Researcher: The target is a glycoside hydrolase family 3 N-terminal domain-containing protein from Streptomycetaceae, possibly just one domain of it.

Target sequence: MPYRAAISAGTKLVMLSWAVYPALDADRPAGLSPIVVGELRNRLGFQGVTVTDALEAGALRDYGSTAERAVLATGAGMDLILCSARDADQGDEAVVALSEALADGTLDGASFDAGARRVNALRGSLS

Starting minibinder: MLRLLVLRADPDNPPPLPDHPDARPVPVLLIGGDDGDVVAVYDPREDRLYVRHRGVVYWANLNDD

Modelled complex:
């Protein structure tokens, strides 16, 4: 697959679309699937930053609010979240939902901190 | 901290991707995508990460700690 070559060539950011890969996870879109994110990290060896496709995409109509989708994507191991500013509350609601999920243990704090470190490392590599 | 991880878009008043000499293209790969392209750029003048996907520009300022 060409993805391994692109990663070896220095890809720093990977967007996972909302495609479903039934051979890996028949139930969840890629950016909501810890199995697919795990495949990217472990089999393809990608150690950079991941970013979601747009959370308000129609493909996600069955997955609750954009705030709930943000928690699901972060829980799957995604680092960066794409929210629309058309409804400014969308981004703010996502931040609140992520904060609450960290506080109540829904999101693993150590895993979240690793994602934040990946984003900071990307920033440092580009300065 | 959490605000840095959520990139937002403004469809009514989208910023252009930066094209000045200090802007840094970010090598980006879309996995499982449709026909839309994805472009990522970091602007160190603003400490801002931009991602354009399917014609929509998303961004976050990374200096909000």
């Amino acid at each position: 697959m060409p993805y391994r070559a692109a990663i070896s060539a220095g890809t720093k950011l990977v967007m996972l679309s909302w495609a479903v890969y039934p051979a890996l996870d028949a139930d969840r879109p890629a950016g909501l699937s810890p199995i697919v994110v795990g495949e990217l990290r472990n089999r393809l060896g990608f150690q950079g930053v991941t970013v979601t496709d747009a959370l308000e995409a129609g493909a996600l109509r069955d997955y609750g609010s954009t705030a709930e989708r943000a928690v699901l994507a972060t829980g799957a191991g995604m680092d960066l979240i794409l929210c629309s500013a058309r409804d400014a509350d969308q981004g703010d609601e996502a931040v609140v939902a992520l904060s609450e999920a960290l506080a109540d243990g829904t999101l693993d704090g150590a895993s979240f901190d690793a994602g934040a470190r990946r984003v900071n490392a990307l920033r440092g590599s580009l300065s | 901290m959490l605000r840095l991880l959520v990139l937002r878009a403004d469809p009514d008043n989208p910023p252009p991707l930066p094209d000045h000499p200090d802007a840094r293209p970010v090598p980006v790969l879309l996995i499982g995508g449709d026909d839309g392209d994805v472009v990522a750029v970091y602007d160190p003048r603003e400490d801002r990460l931009y991602v354009r996907h399917r014609g929509v520009v998303y961004w976050a300022n990374l200096n909000d700690d």

Modeller: All structures and effects on binding here are computed predictions, and none is measured.

Researcher: What happens with the binder mutations L7W and D47E together?

Modeller: The modelled interface deteriorates. Binder L7 lies in a strand, touching target L80 and L82 and making backbone hydrogen bonds with I81 and C83. Tryptophan loses these and rests against target A88 and G91, while E47 gives up the salt bridge to target R123. Either loss could matter, and the starting design remains the parent.

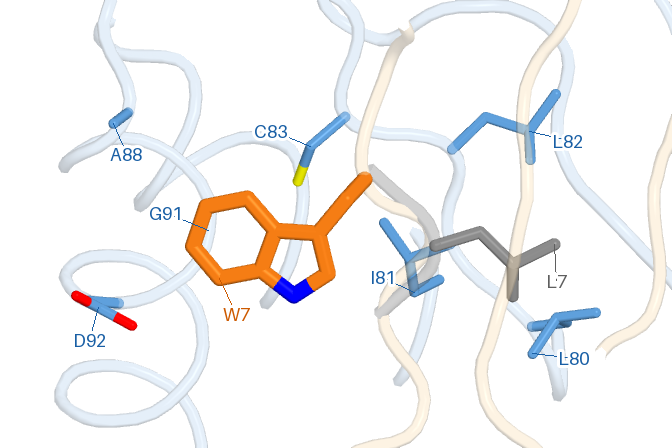
L7W near target L80, I81, L82, C83, A88 and G91, with the old side chain gray, the new one orange and target residues blue. Dashes in these pictures mark polar contacts in a single prediction; only those that persist from model to model count as bonds in the text.

Researcher: How about L5R with L62F?

Modeller: This variant is predicted to bind better and becomes the parent. Both positions are in binder loops. R5 keeps leucine's backbone bond to target I81 and its contact with F112, then reaches D79 and G115 and hydrogen-bonds to the backbones of D79 and F112. Arginine may suit this spot because its long stem can pack while its tip donates hydrogen bonds. The larger F62 covers target V119 as well as R123. The credit cannot be divided between them.

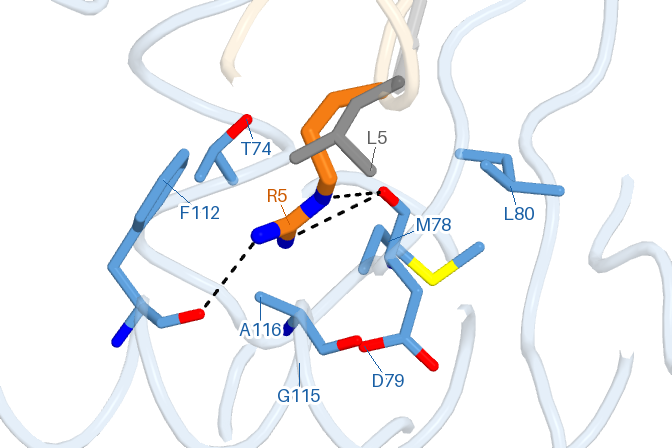
L5R beside target D79, F112 and G115.

Researcher: And A40L with Y42V, in the same binder strand?

Modeller: That pair is expected to hurt. L40 reaches target L13 and L122, where alanine only grazes L13, and V42 still touches L126. However, binder P27 loses its backbone bonds to target K12 and L13. The added packing may come at the expense of strand pairing, so the parent stays.

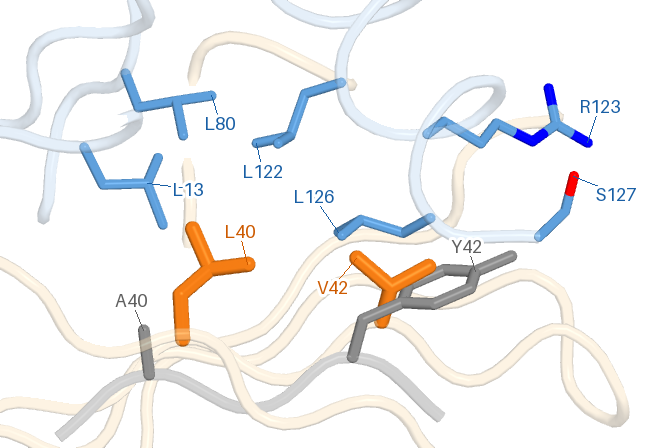
Y42V and A40L near target L13, L122, R123 and L126.

Researcher: What does L2R do in the binder's N-terminal loop?

Modeller: Predicted binding is about the same. Leucine sits against target S99 and F112, whereas arginine finds no lasting partner, and binder R3 loses its salt bridge to target D92. These contacts seem dispensable here. The mutation is not kept.

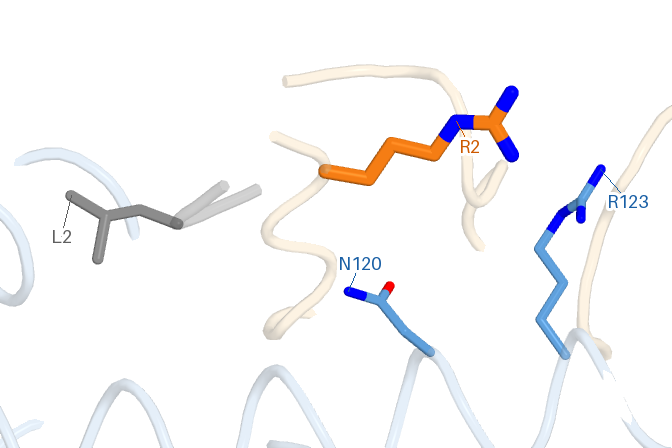
L2R near target N120 and R123, with the old binder laid onto the new pose.

Researcher: And L2V at the same position?

Modeller: The modelled interface holds level. Valine retains target F112 and trades S99 for V95 and L98, a chemically reasonable match that brings no clear gain. The parent keeps leucine.

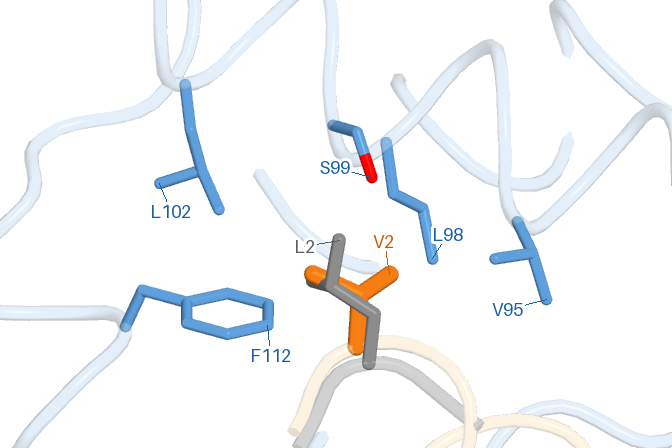
L2V among target V95, L98, S99 and F112.

Researcher: What about L7I with I31K?

Modeller: This variant is predicted to bind far worse and is dropped. I7 preserves leucine's contacts. In another binder strand, K31 keeps the backbone bonds to target M15 and S17 and still touches L16, but loses isoleucine's packing against Y3 and V14. Putting a charge in that hydrophobic patch is the likelier cause, though L7I could contribute.

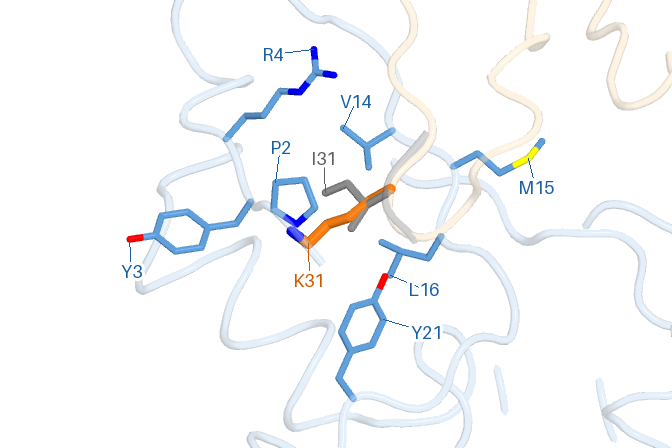
I31K near target Y3, V14, M15 and L16.

Researcher: How does L29I fare in that strand?

Modeller: It makes little predicted difference, so the parent stands. Isoleucine exchanges target Y3 for T11 while keeping A6, V14 and the backbone bonds to L13 and M15. With the pairing intact, either hydrophobic shape appears acceptable.

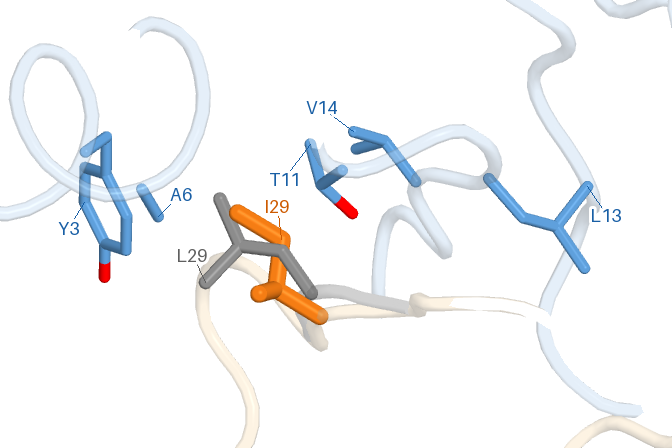
L29I beside target Y3, A6, T11 and V14.

Researcher: What if R5K is combined with L7I?

Modeller: The modelled interface deteriorates, and neither is kept. K5 adds contacts with target T74, I81 and L98, but leaves G115 and hydrogen-bonds to the backbone of M78 in place of F112. I7 again keeps leucine's contacts. Lysine may be unable to span the site as arginine's broad tip does, but the loss cannot be assigned to it alone.

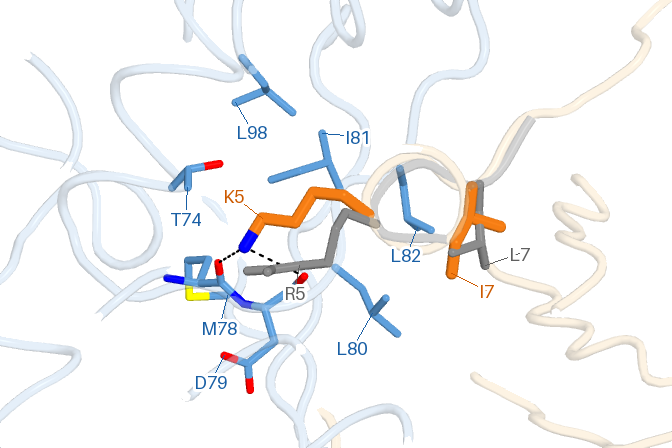
R5K and L7I near target T74, M78, D79, L80, I81 and L82.

Researcher: And G32V with A40E?

Modeller: These are expected to hurt badly, so the parent is unchanged. The backbone of binder G32, in a loop, hydrogen-bonds to target S17 and Y21; valine merely touches S17. Glycine may permit a close approach or a bend that a side chain obstructs. E40 also places a charge against the hydrophobic target L13, so both are suspect.

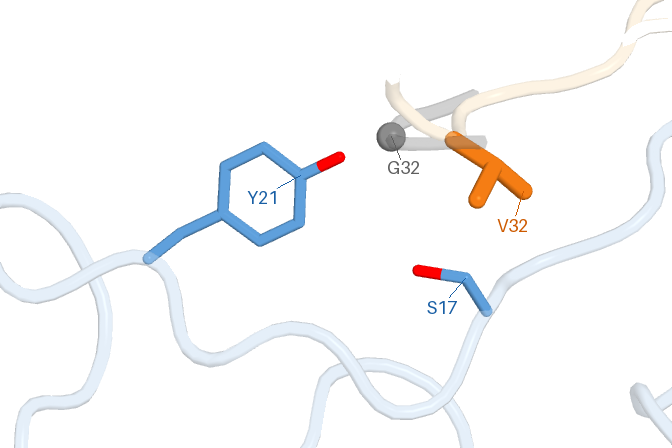
G32V beside target S17 and Y21.

Researcher: What does L2P give?

Modeller: The modelled interface improves, making this the new parent. Proline keeps target S99 and F112 and adds L98, although binder R3 loses its salt bridge to target D92. Valine also reaches L98 without a gain, so packing alone is an unlikely explanation. Proline's ring may help by stiffening the loop.

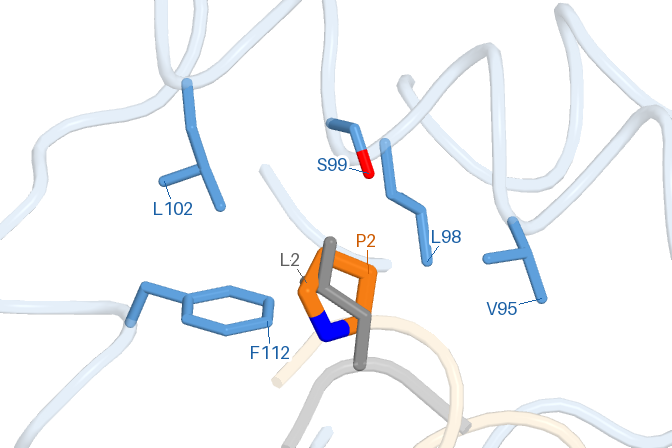
L2P against target L98, S99 and F112.

Researcher: How about I31V with Y58V?

Modeller: Predicted binding hardly moves, and the pair is not adopted. V31 loses target V14 but retains Y3, L16 and the backbone bonds, suggesting that a smaller hydrophobic residue is tolerated. In the binder's last strand, V58 keeps target L82 and exchanges C83 for S84. Binder A9 also gains a backbone bond to target C83, so gains and losses may cancel.

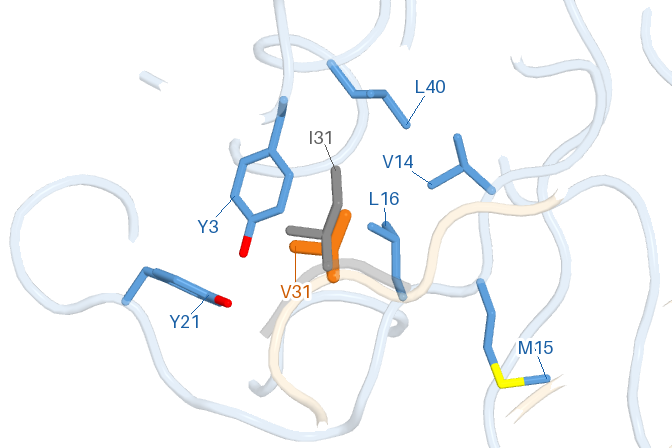
I31V near target Y3, V14, M15 and L16.

Researcher: What happens with R5W?

Modeller: Tryptophan is predicted to bind worse, so arginine stays. W5 keeps the backbone bond to target I81 and touches L80, but loses the hydrogen bonds to D79 and F112 and the packing around them. Binder P2 also leaves target L98 and S99. This single mutation suggests that arginine's reach and polar tip suit the site better than a bulky ring.

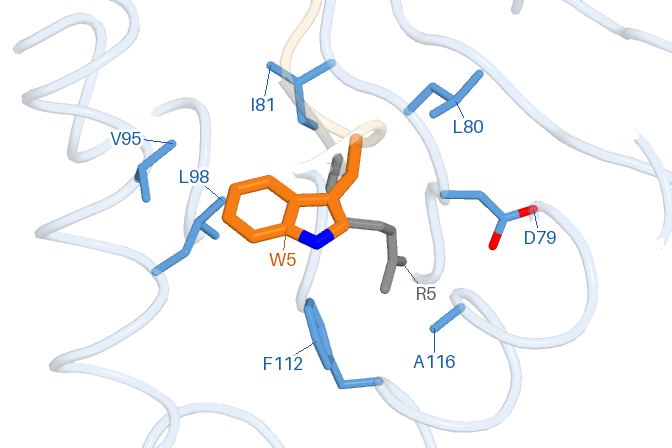
R5W near target D79, L80, I81 and F112.

Researcher: And L7V with R54M?

Modeller: The pair is expected to hurt and is set aside. V7 keeps leucine's contacts with target L80 through C83. Binder R54, in a loop, only brushes target D53, and methionine has no persistent contact. These small changes do not explain the result well, though valine's shorter reach or the lost charge near D53 might contribute.

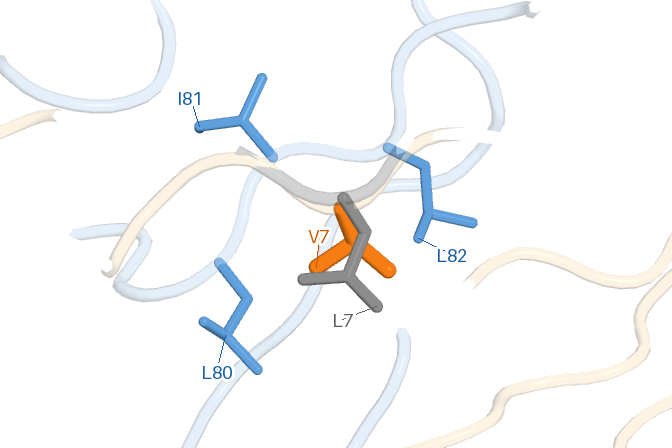
L7V beside target L80, I81 and L82.

Researcher: What about R8Q with F62T?

Modeller: The modelled interface deteriorates, leaving the parent in place. Binder R8, in the first strand, forms a salt bridge with target D92 that neutral glutamine cannot make. The small T62 loses phenylalanine's hold on target V119 and R123. Binder R3 picks up D92, evidently without making up for the combined change.

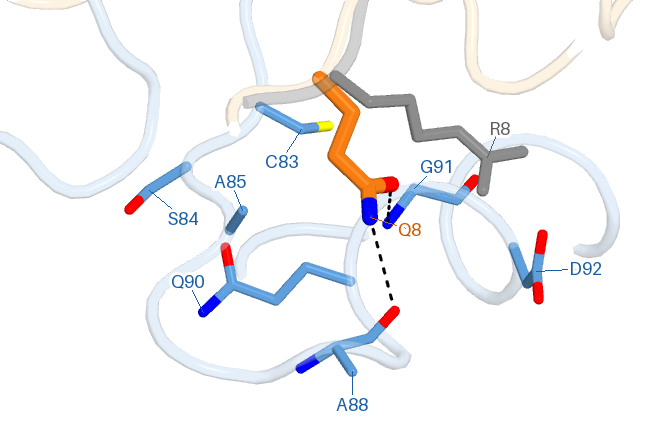
Position 8 with the R8Q mutation, near target C83, A88, G91 and D92.

Researcher: How does L30Y do with Y58V?

Modeller: This variant is predicted to bind better, and both mutations enter the parent. Leucine at binder strand position 30 touches only target M15. Tyrosine keeps that contact, extends to S17 and D53, and hydrogen-bonds to D53, fitting a surface that is partly greasy and partly polar. V58 again sits against target L82 and S84. Since Y58V gives no gain alongside I31V, tyrosine is the likelier source, though it is not tested alone.

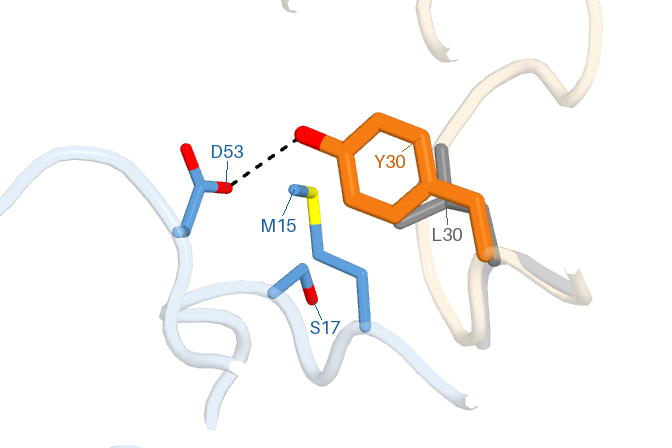
L30Y beside target M15, S17 and D53.

Researcher: And G32F with Y42F?

Modeller: Predicted binding is far worse, and the variant is discarded. In the parent, binder G32 lies close to target Y3, S17 and Y21, while Y42 rests against R123 and L126. The variant cannot be placed reliably, so its contacts are unknown. Crowding at position 32 would fit the G32V result, but losing the tyrosine hydroxyl may also matter.

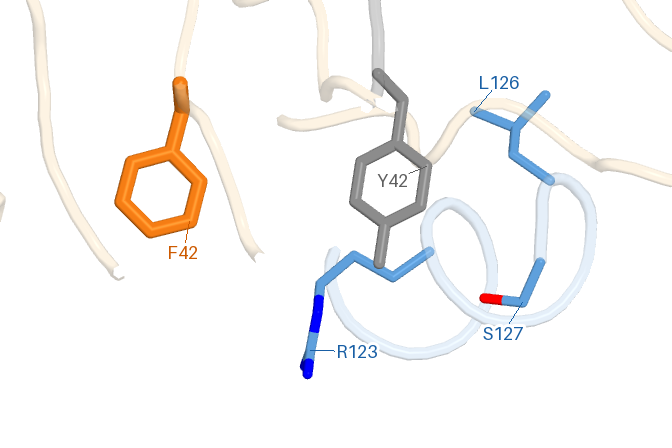
Y42F near target R123, L126 and S127, with the variant laid onto the earlier design's pose.

Researcher: What does V28L do?

Modeller: The modelled interface is essentially unchanged, so valine stays. Either side chain at this binder strand position lies against target L13. Binder V26 gains contact with target L13 and L126, without a clear benefit.

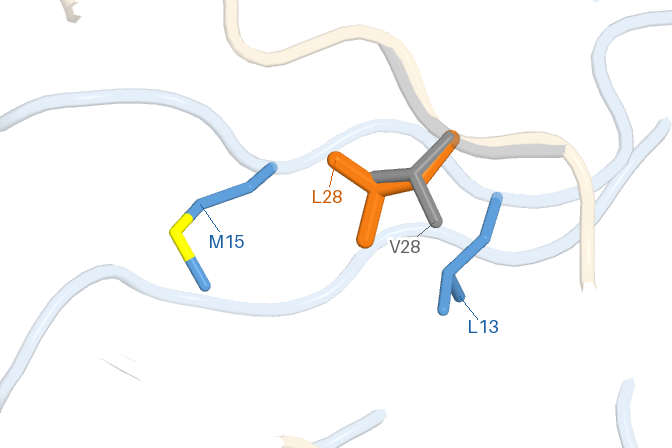
V28L near target L13 and M15.

Researcher: And V28A?

Modeller: Alanine is expected to hurt and is not kept. It still touches target L13, but probably covers it less well than valine or leucine, and it generally favors strands less. Binder P2 also loses target L102, though the connection is unclear.

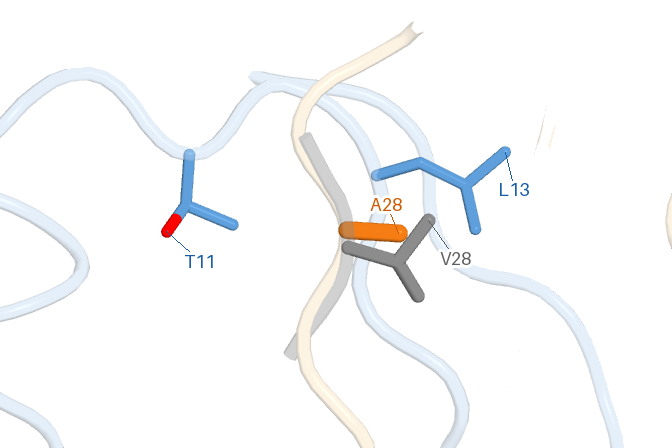
V28A near target T11 and L13.

Researcher: Which design is best overall?

Modeller: The one carrying L2P, L5R, L30Y, Y58V and L62F. It is predicted to bind far better than the starting design, with a confidently modelled interface.

Final minibinder: MPRLRVLRADPDNPPPLPDHPDARPVPVLYIGGDDGDVVAVYDPREDRLYVRHRGVVVWANFNDD

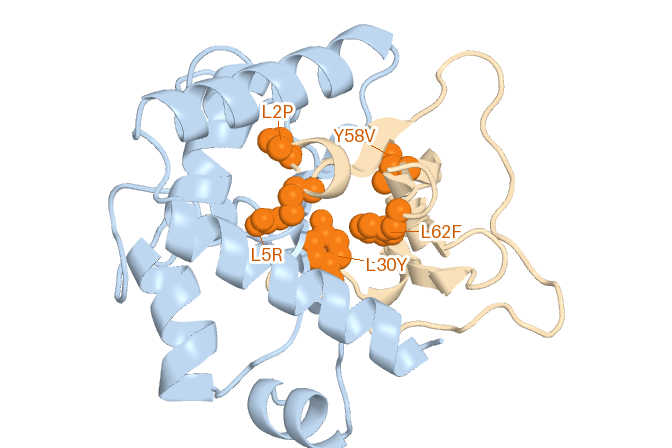
The final complex, with the target pale blue, the binder pale orange and side chains that differ from the start as orange spheres.

Researcher: What does this target want from a binder?

Modeller: The predictions favor backbone pairing along two target stretches: binder residues 5 to 9 with I81 and C83, and 27 to 31 with K12 through S17. Along these, they favor hydrophobic binder side chains: leucine at 7, valine or leucine at 28, leucine or isoleucine at 29, and isoleucine or valine at 31.

Around that core, they favor binder proline at 2 against target L98 and F112, arginine at 5 reaching the backbones of D79 and F112, and tyrosine at 30 bridging M15 and D53. The best design also has phenylalanine at 62 over target V119 and R123, and salt bridges from binder R8 to target D92 and binder D47 to target R123.

They disfavor tryptophan at binder position 5 and alanine at 28. With less certainty, because these come from paired mutations, they argue against replacing binder L7 or G32, placing a charge at 31 or 40, and shrinking F62.